# Design review: a minibinder against adenylylsulfate kinase

The target is adenylylsulfate kinase from Campylobacter.

Target sequence: MSAPTIISIMGLAGAGKTTTAKALAKELKARGEQVIIIDGDEFRGIFGLGKYDKASRIAYTAQRTALCIGLAKQDFIVINAIISLFNESYELIKDLTSQANIKHKQYYLKCPIDELEKRDQKELYSKAKVGKMRNVVGVDIGFDEPNADLVCDGTACVDENVKKIIKDLGL

Starting binder: GLTNRERYLIMLDELFEEAEKEGNPLLFIIIKVIIDFLIEYAPGENNDKVIENQRRFIEKVLAKPLGKDVEDDEEI

Folding the sequences together gives this model.
Amino acid sequence: MSAPTIISIMGLAGAGKTTTAKALAKELKARGEQVIIIDGDEFRGIFGLGKYDKASRIAYTAQRTALCIGLAKQDFIVINAIISLFNESYELIKDLTSQANIKHKQYYLKCPIDELEKRDQKELYSKAKVGKMRNVVGVDIGFDEPNADLVCDGTACVDENVKKIIKDLGL
Amino acid sequence: GLTNRERYLIMLDELFEEAEKEGNPLLFIIIKVIIDFLIEYAPGENNDKVIENQRRFIEKVLAKPLGKDVEDDEEI
């Protein structure tokens, strides 16, 4: 059996994490892998009202990683699409996956802020600029760029980023 | 009132019935793992809204392996 694996696709809101995760999952499934994607805001609500401040994001990272580990132990490749661009989050994921003997690969989908502002998904950045939205990572919450296994150009074609990730996975 | 355990067993049965209709055996494994996770990490009695959110989360996770086009809100 292949080793249990979690693949984190990290990036600021609007960087294309979900699109990249879906394309990567499609490619891995075509190669015979069992793949599941954990992404989106729904996770914040499963234990109560969701919060978006830094401390809450770090706490949700630990909880989400625990779920990803449970799935990976059932021989799924788990794609974890998450923002949580904080050194504390990187250390939590590393610690949890190492303790569980789960292989972890981290890919950073890097997209310049001005490109994210042009995309302006859900009007997130325009609302943040005028004070109608708070706790936006990259605007009023600073972030730490990860020491990722691969940095992907968030302005590049999704398929080209997927090809690079597949090569880094050794497939 | 129902205990958390009773609520999770009911949710498991209902999701298993839905998964059986889909004919994909991987769905049972996914449901079981997520329910076990919820039992471990959900202290005390959950209110109905939290239980509903948990079910919606599971349903969205299951939709992707089925190839159903569920529009996930991107994380913010």
């Amino acid at each position: 059996m292949s080793a249990p694996t979690i693949i984190s696709i990290m990036g600021l809101a609007g960087a294309g994490k979900t699109t990249t995760a879906k394309a990567l999952a499609k490619e891995l499934k075509a190669r015979g892998e069992q793949v599941i994607i954990i992404d989106g805001d729904e996770f914040r609500g499963i234990f109560g009202l969701g919060k978006y401040d830094k401390a809450s994001r770090i706490a949700y990272t630990a909880q989400r990683t625990a779920l990803c580990i449970g799935l990976a132990k059932q021989d799924f490749i788990v794609i974890n699409a998450i923002i949580s661009l904080f050194n504390e989050s990187y250390e939590l994921i590393k610690d949890l996956t190492s303790q569980a003997n789960i292989k972890h690969k981290q890919y950073y989908l890097k997209c310049p802020i001005d490109e994210l502002e042009k995309r302006d998904q859900k009007e997130l950045y325009s609302k943040a600029k005028v004070g109608k939205m708070r706790n936006v990572v990259g605007v009023d919450i600073g972030f730490d760029e990860p020491n990722a296994d691969l940095v992907c150009d968030g302005t590049a074609c999704v398929d080209e980023n997927v090809k690079k990730i597949i090569k880094d996975l050794g497939l | 009132g129902l205990t958390n355990r009773e609520r999770y067993l009911i949710m498991l049965d209902e999701l298993f019935e839905e998964a059986e209709k889909e004919g994909n055996p991987l769905l049972f494994i996914i449901i079981k793992v997520i329910i076990d996770f919820l039992i471990e990490y959900a202290p005390g009695e959950n209110n109905d809204k939290v239980i509903e959110n948990q079910r919606r989360f599971i349903e969205k996770v299951l939709a992707k392996p089925l190839g159903k086009d569920v529009e996930d809100d991107e994380e913010i």

Nothing here rests on a binding measurement: every structure and outcome is a prediction.

## 1. Position 30

Changing I to F at position 30, in the binder's second helix, gives a variant that scores far below the parent, meaning the best design so far. Binder I30 rests against target I36 and F76, while the variant has no reliable placement on the target. A rigid aromatic ring may be too bulky for this hydrophobic site. The change is dropped.

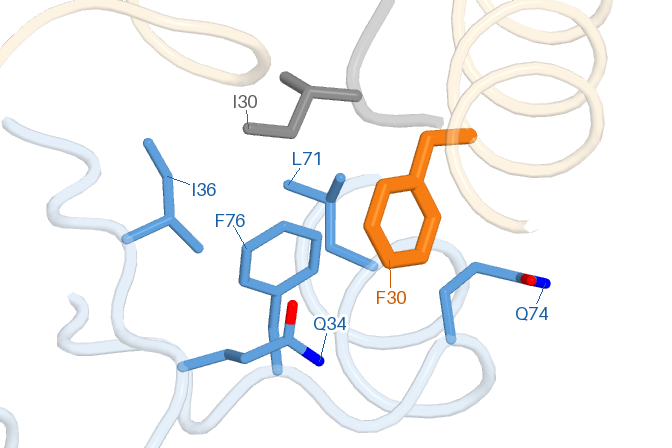
I to F at position 30, with the old side chain gray, the new one orange, and target residues including I36 and F76 blue. These views use one predicted model apiece and draw its polar contacts as dashes; the description keeps to bonds found in a majority of the models.

## 2. Position 74

With E to W at position 74, in its C-terminal loop, the binder is much less likely to bind, by the model. Binder E74 forms a salt bridge with target K17 and a backbone hydrogen bond to target K122. Tryptophan removes the charge and adds bulk, and either could explain why the model cannot settle on a complex. The parent stays.

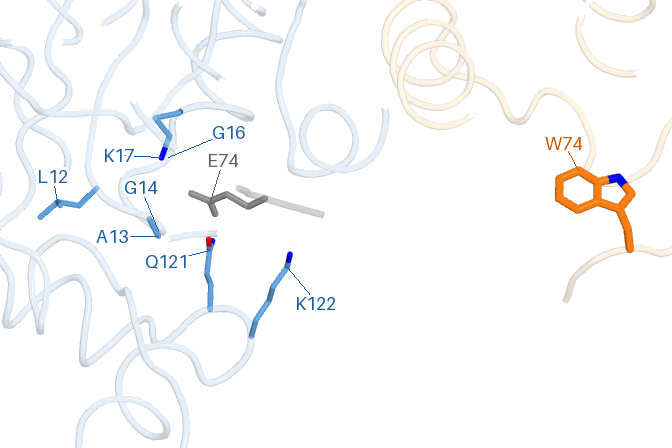
E to W at position 74, overlaid on the parent's pose near target K17, Q121 and K122.

## 3. Positions 60 and 74

This variant pairs K to I at position 60, in the third helix, with E to L at position 74. It scores far below the parent and is discarded. Binder K60 and E74 form salt bridges with target E42 and K17, respectively, which neither hydrophobic replacement can make. The new placement is uncertain, and the two effects cannot be separated.

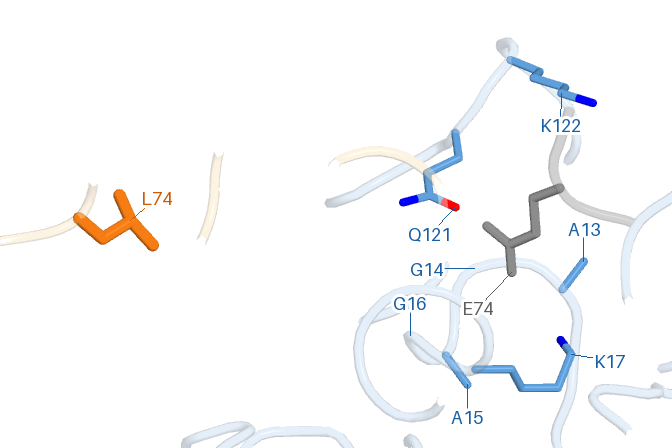
E to L at position 74, overlaid on the parent's pose near target K17 and K122.

## 4. Positions 60 and 76

Together, K to E at position 60 and I to V at position 76 score far below the parent. The first would put a like charge beside target E42. The second shortens the binder's terminal side chain, which lies against target Y52 and L124. Repulsion, poorer packing or both may account for the lack of a dependable complex. Neither change is kept.

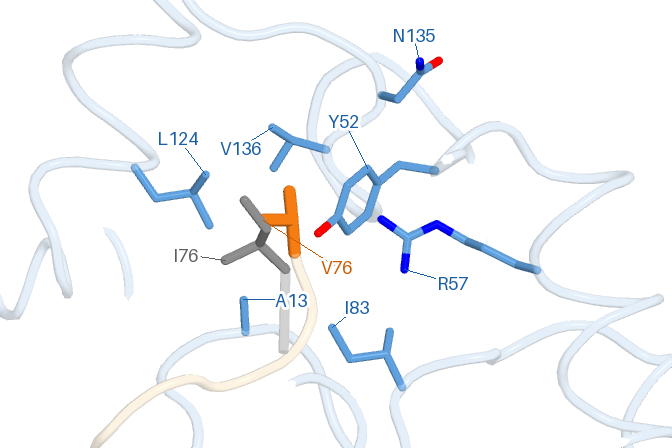
I to V at position 76, with target Y52, R57 and L124.

## 5. Position 73

A change of D to L at position 73 makes binding much less likely, by the model, and is not retained. Binder D73, in the terminal loop, only grazes target G40, D41, E42 and K122, yet the variant cannot be placed with confidence. Such light contacts do not explain so large a loss.

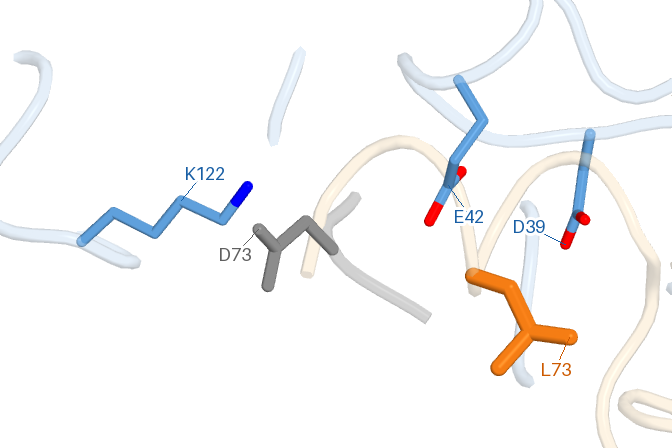
D to L at position 73, overlaid on the parent's pose near target D39, E42 and K122.

## 6. Positions 65 and 73

The variant with P to W at position 65, in the third helix, and D to W at position 73 scores far below the parent. Binder P65 just brushes target K29, and binder D73 is also lightly engaged. No trustworthy complex emerges. Since leucine alone is poorly tolerated at 73, losing that aspartate could be enough, but neither tryptophan is tested separately. The parent stands.

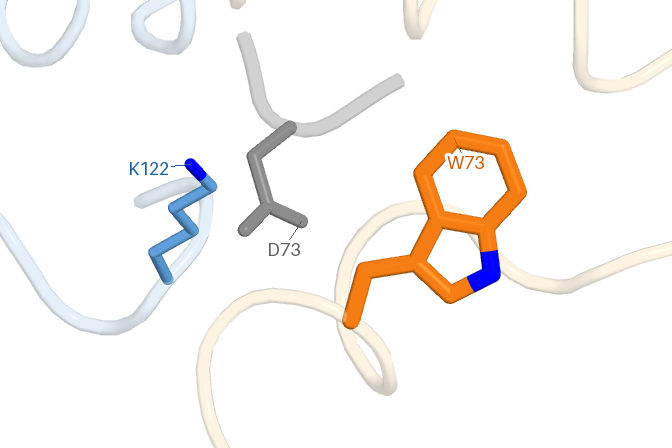
D to W at position 73, overlaid on the parent's pose beside target K122.

## 7. Position 38

Changing L to V at position 38, in the second helix, leaves the binder much less likely to bind, by the model. Binder L38 leans on target F47; with valine, the binding arrangement is unresolved. The shorter, beta-branched side chain may reach less well or support the helix less well. Leucine stays.

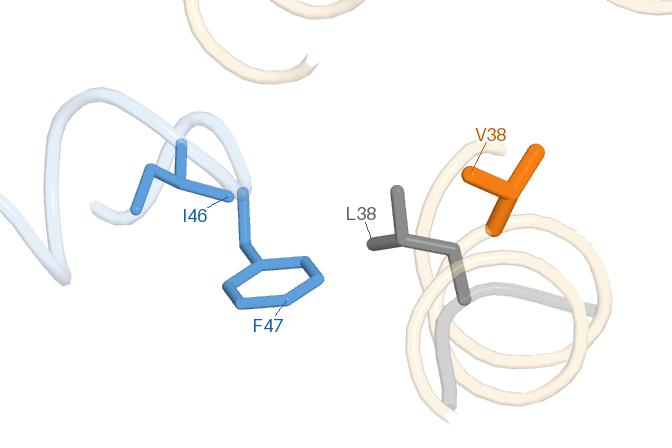
L to V at position 38, with target I46 and F47.

## 8. Position 75

With E to I at position 75, in the terminal loop, the variant scores far below the parent and is dropped. Binder E75 forms a salt bridge with target R44, contacts target I82 and I83, and hydrogen bonds to the latter's backbone. Isoleucine's side chain can make neither polar interaction, a plausible reason that the model finds no convincing fit.

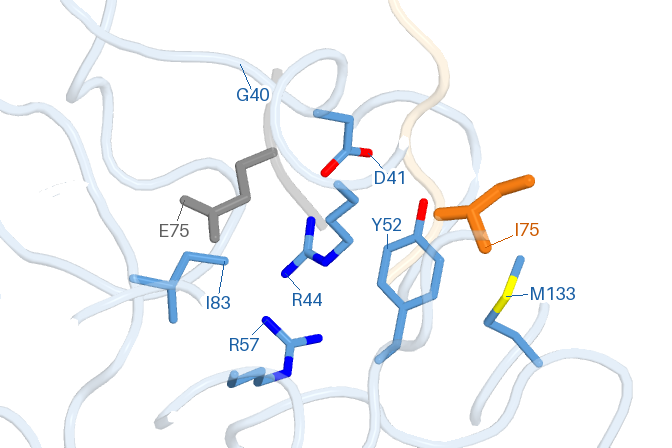
E to I at position 75, overlaid on the parent's pose near target R44, R57 and I83.

## 9. Positions 53 and 75

Combining N to Y at position 53, in the third helix, with E to Q at position 75 makes binding much less likely, by the model. Binder N53 hydrogen bonds to the backbone of target G45, a close approach that tyrosine may not fit. Glutamine keeps the size of binder E75 but lacks the charge that pairs with target R44. Either could explain the uncertain placement, and both are discarded.

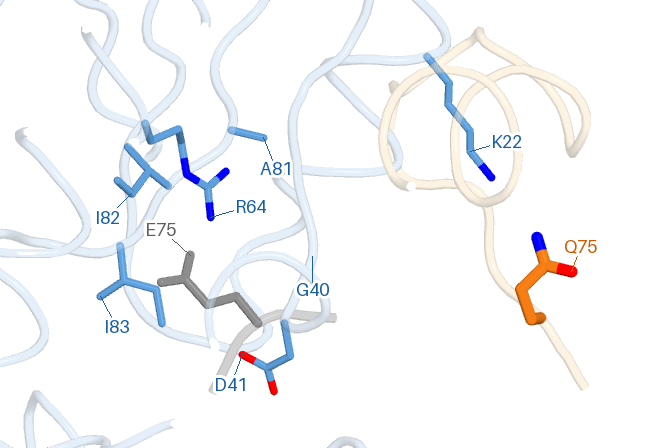
E to Q at position 75, overlaid on the parent's pose near target D41, I82 and I83.

## 10. Positions 26 and 64

This variant pairs L to N at position 26, in the second helix, with K to R at position 64, in the third. It scores above the parent. Binder L26 sits against target Q34 and F76; asparagine keeps the F76 contact and hydrogen bonds to Q34, matching one amide with another.

Binder R64 retains lysine's contact with target I37 and adds a backbone hydrogen bond to target K29. Elsewhere, binder E74 gains a hydrogen bond to the backbone of target K17. The added polar contacts probably help, though neither change can be credited alone. Both carry forward in the new parent.

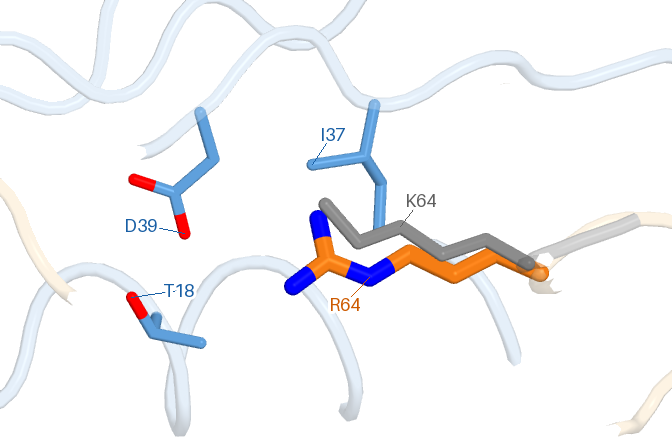
K to R at position 64, with target T18, I37 and D39.

## 11. Positions 50 and 74

With V to I at position 50, in the third helix, and E to D at position 74, the variant scores far below the parent. Binder residue 50 trades target F47 for G48. The shorter acid keeps the salt bridge to target K17, but hydrogen bonds to the target backbone at G14 and A15 instead of K17, and its own backbone bond moves from target K122 to Q121.

Salt bridges from binder D72 to target K22 and from binder E75 to target R57 disappear. These losses may outweigh the relief of a like-charge approach between binder D73 and target E42. Neither change is kept.

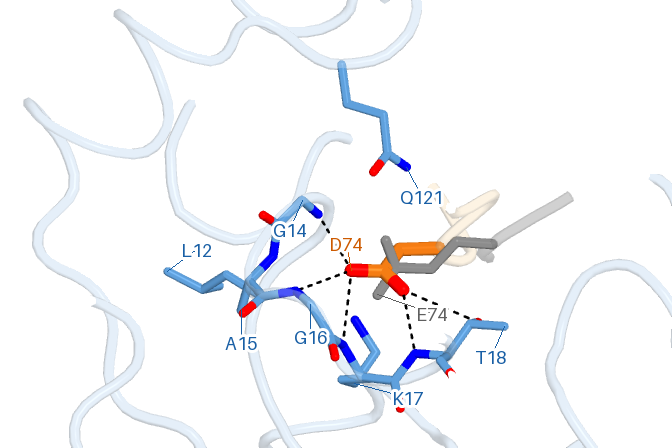
E to D at position 74, with target G14, A15, K17 and Q121.

## 12. Positions 33 and 57

Changing V to W at position 33 and F to S at position 57 makes binding much less likely, by the model. Binder V33, in the second helix, fits against target G70, L71 and Q74. Binder F57, in the third, spans target I38, E42, F43, I46 and L67. The variant has no settled placement, perhaps because one site is overfilled and the other emptied. The parent remains.

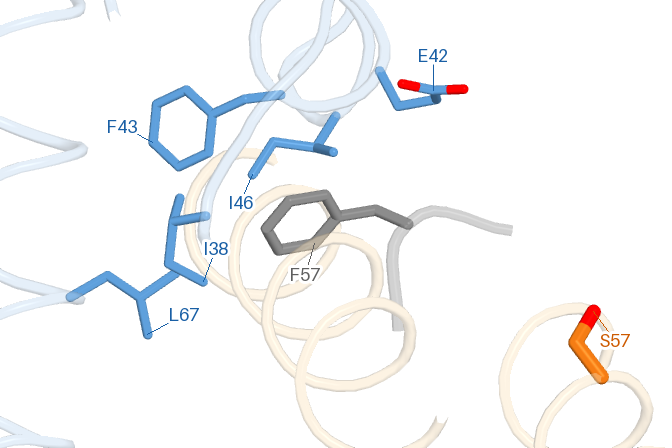
F to S at position 57, overlaid on the parent's pose near target F43, I46 and L67.

## 13. Position 65

With P to F at position 65, the variant scores above the parent and replaces it. Binder P65 only skims target K29 and V35. Phenylalanine lies across target Q34, V35, I36 and F76, and its backbone hydrogen bonds to target K29. Covering this largely hydrophobic patch is the likely benefit. Variant 6 also has an aromatic residue here, but a larger one, accompanied by the loss of binder D73.

The terminal loop adjusts too: binder D72 and E74 engage target T18, binder E75 gains contact with target I82, and binder E74 loses its salt bridge and hydrogen bond to target K17.

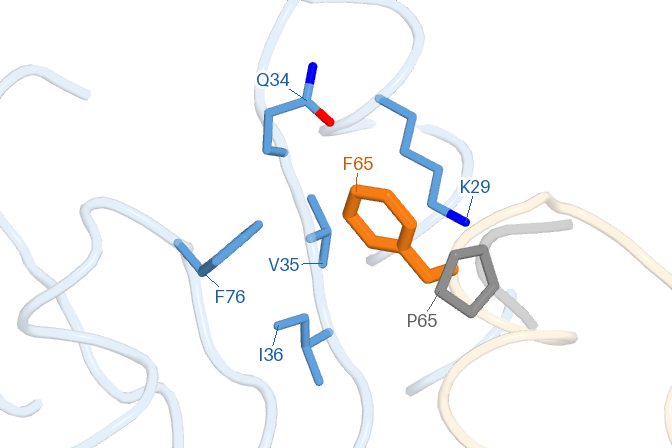
P to F at position 65, with target K29, Q34, V35, I36 and F76.

## 14. Positions 37 and 74

Together, F to V at position 37, in the second helix, and E to Q at position 74 score far below the parent. Binder F37 contacts target F43, F47, Q63 and L67; valine picks up target A66 but loses F43 and Q63. Binder residue 74 gives up hydrogen bonds to target T18, Q121 and K122 for a glancing contact with target K22.

The binder shifts, gaining contacts through its I30, I34 and L38 while its N26 leaves target Q34 and F76 and its I29 leaves target Q74. Either change could drive this movement, and both are dropped.

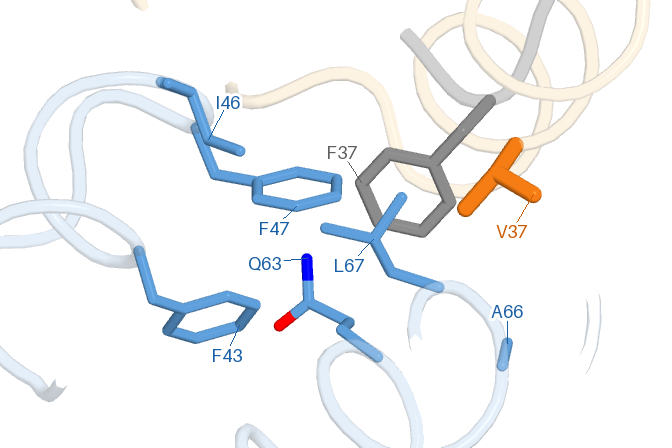
F to V at position 37, with target F43, F47, Q63 and L67.

## 15. Position 41

A change of Y to K at position 41, in the second helix, leaves the binder much less likely to bind, by the model. Tyrosine meets target F47 and A66, whereas lysine meets only F47. Binder N53 gains contact with target G45, but binder F37 loses target F43 and Q63, and binder R64 loses target I37. The ring may help seat its neighbors, and it stays.

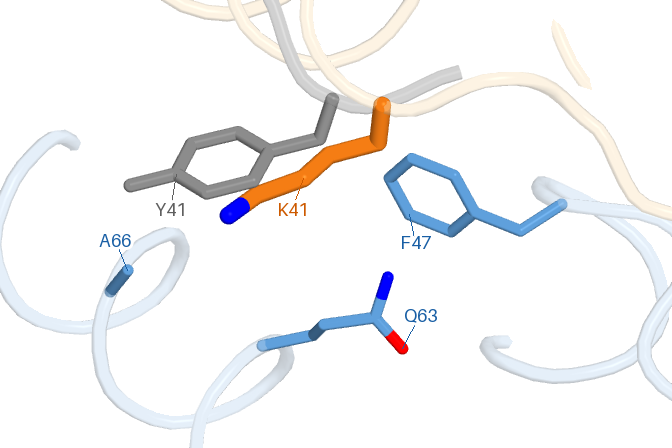
Y to K at position 41, with target F47, Q63 and A66.

## 16. Position 57

The variant with F to I at position 57 scores far below the parent and is discarded. Binder F57 fills the patch around target F43, I46 and L67, and isoleucine yields no reliable complex. Read alongside the serine in variant 12, this suggests that the site needs a broad ring as well as hydrophobicity.

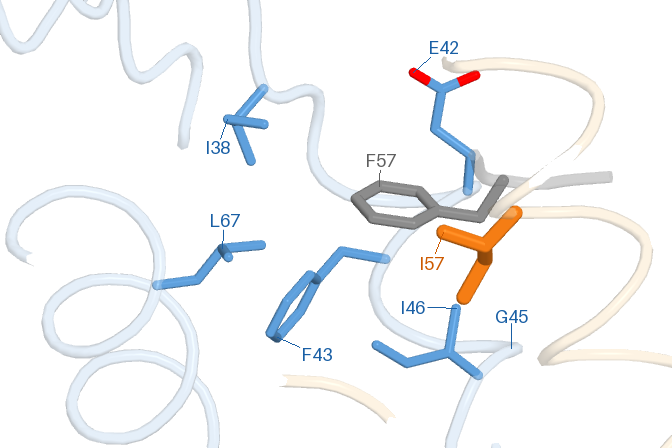
F to I at position 57, overlaid on the parent's pose near target F43, I46 and L67.

## 17. Position 75

Changing E to A at position 75 makes binding much less likely, by the model. Binder E75 forms salt bridges with target R44 and R57, contacts target I82 and I83, and hydrogen bonds to the latter's backbone. Alanine holds no consistent contact. As with isoleucine and glutamine, the missing carboxylate is a likely cause. Glutamate stays.

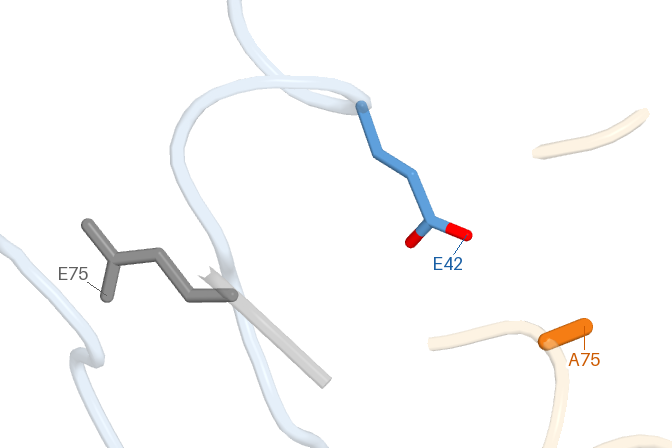
E to A at position 75, with the parent overlaid on the variant's pose near target E42.

## 18. Positions 33 and 73

With V to L at position 33 and D to L at position 73, the variant scores far below the parent and is dropped. Its placement is uncertain. Leucine at 33 may crowd target G70, L71 and Q74, while leucine at 73 removes the salt bridge that this parent makes with target K122. The latter change is damaging alone in variant 5, so the effect at 33 remains open.

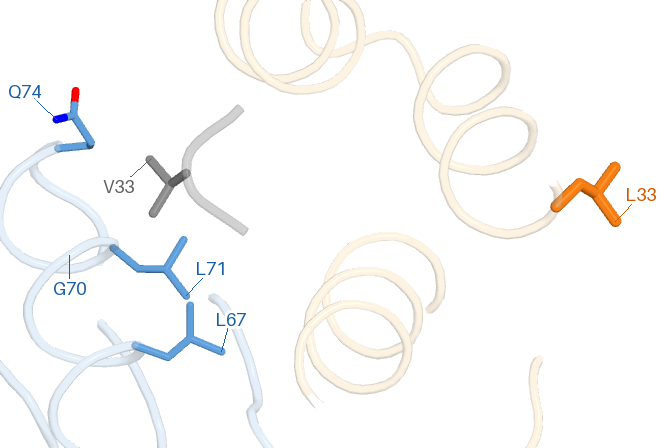
V to L at position 33, overlaid on the parent's pose near target G70, L71 and Q74.

## The resulting design

The best design is variant 13, which scores far above the start. It carries L to N at position 26, K to R at position 64 and P to F at position 65.

Final binder: GLTNRERYLIMLDELFEEAEKEGNPNLFIIIKVIIDFLIEYAPGENNDKVIENQRRFIEKVLARFLGKDVEDDEEI

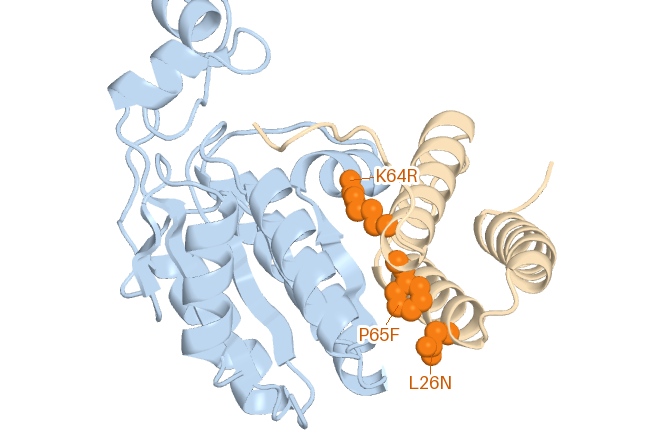
The final complex, with the target pale blue, the binder pale orange and side chains that differ from the start as orange spheres.

## What this target wants from a binder

The predictions favor aromatic side chains along the binder's helices: F57 against target F43, I46 and L67, Y41 and probably F37 around target F47, and F65 over target V35, I36 and F76. Aliphatic binder residues I30 and L38 are favored over phenylalanine and valine, respectively. Binder N26 and R64 are favored as a pair, and in the final complex binder K60 and R64 both form salt bridges with target E42.

They also favor an acidic terminal loop, with binder E75 meeting target R44 and R57, binder D73 paired with target K122, and binder E74 hydrogen bonding to target T18 and Q121. By the model, the things to avoid are neutralizing these acids, removing the rings at 41 or 57, and putting a ring at 30.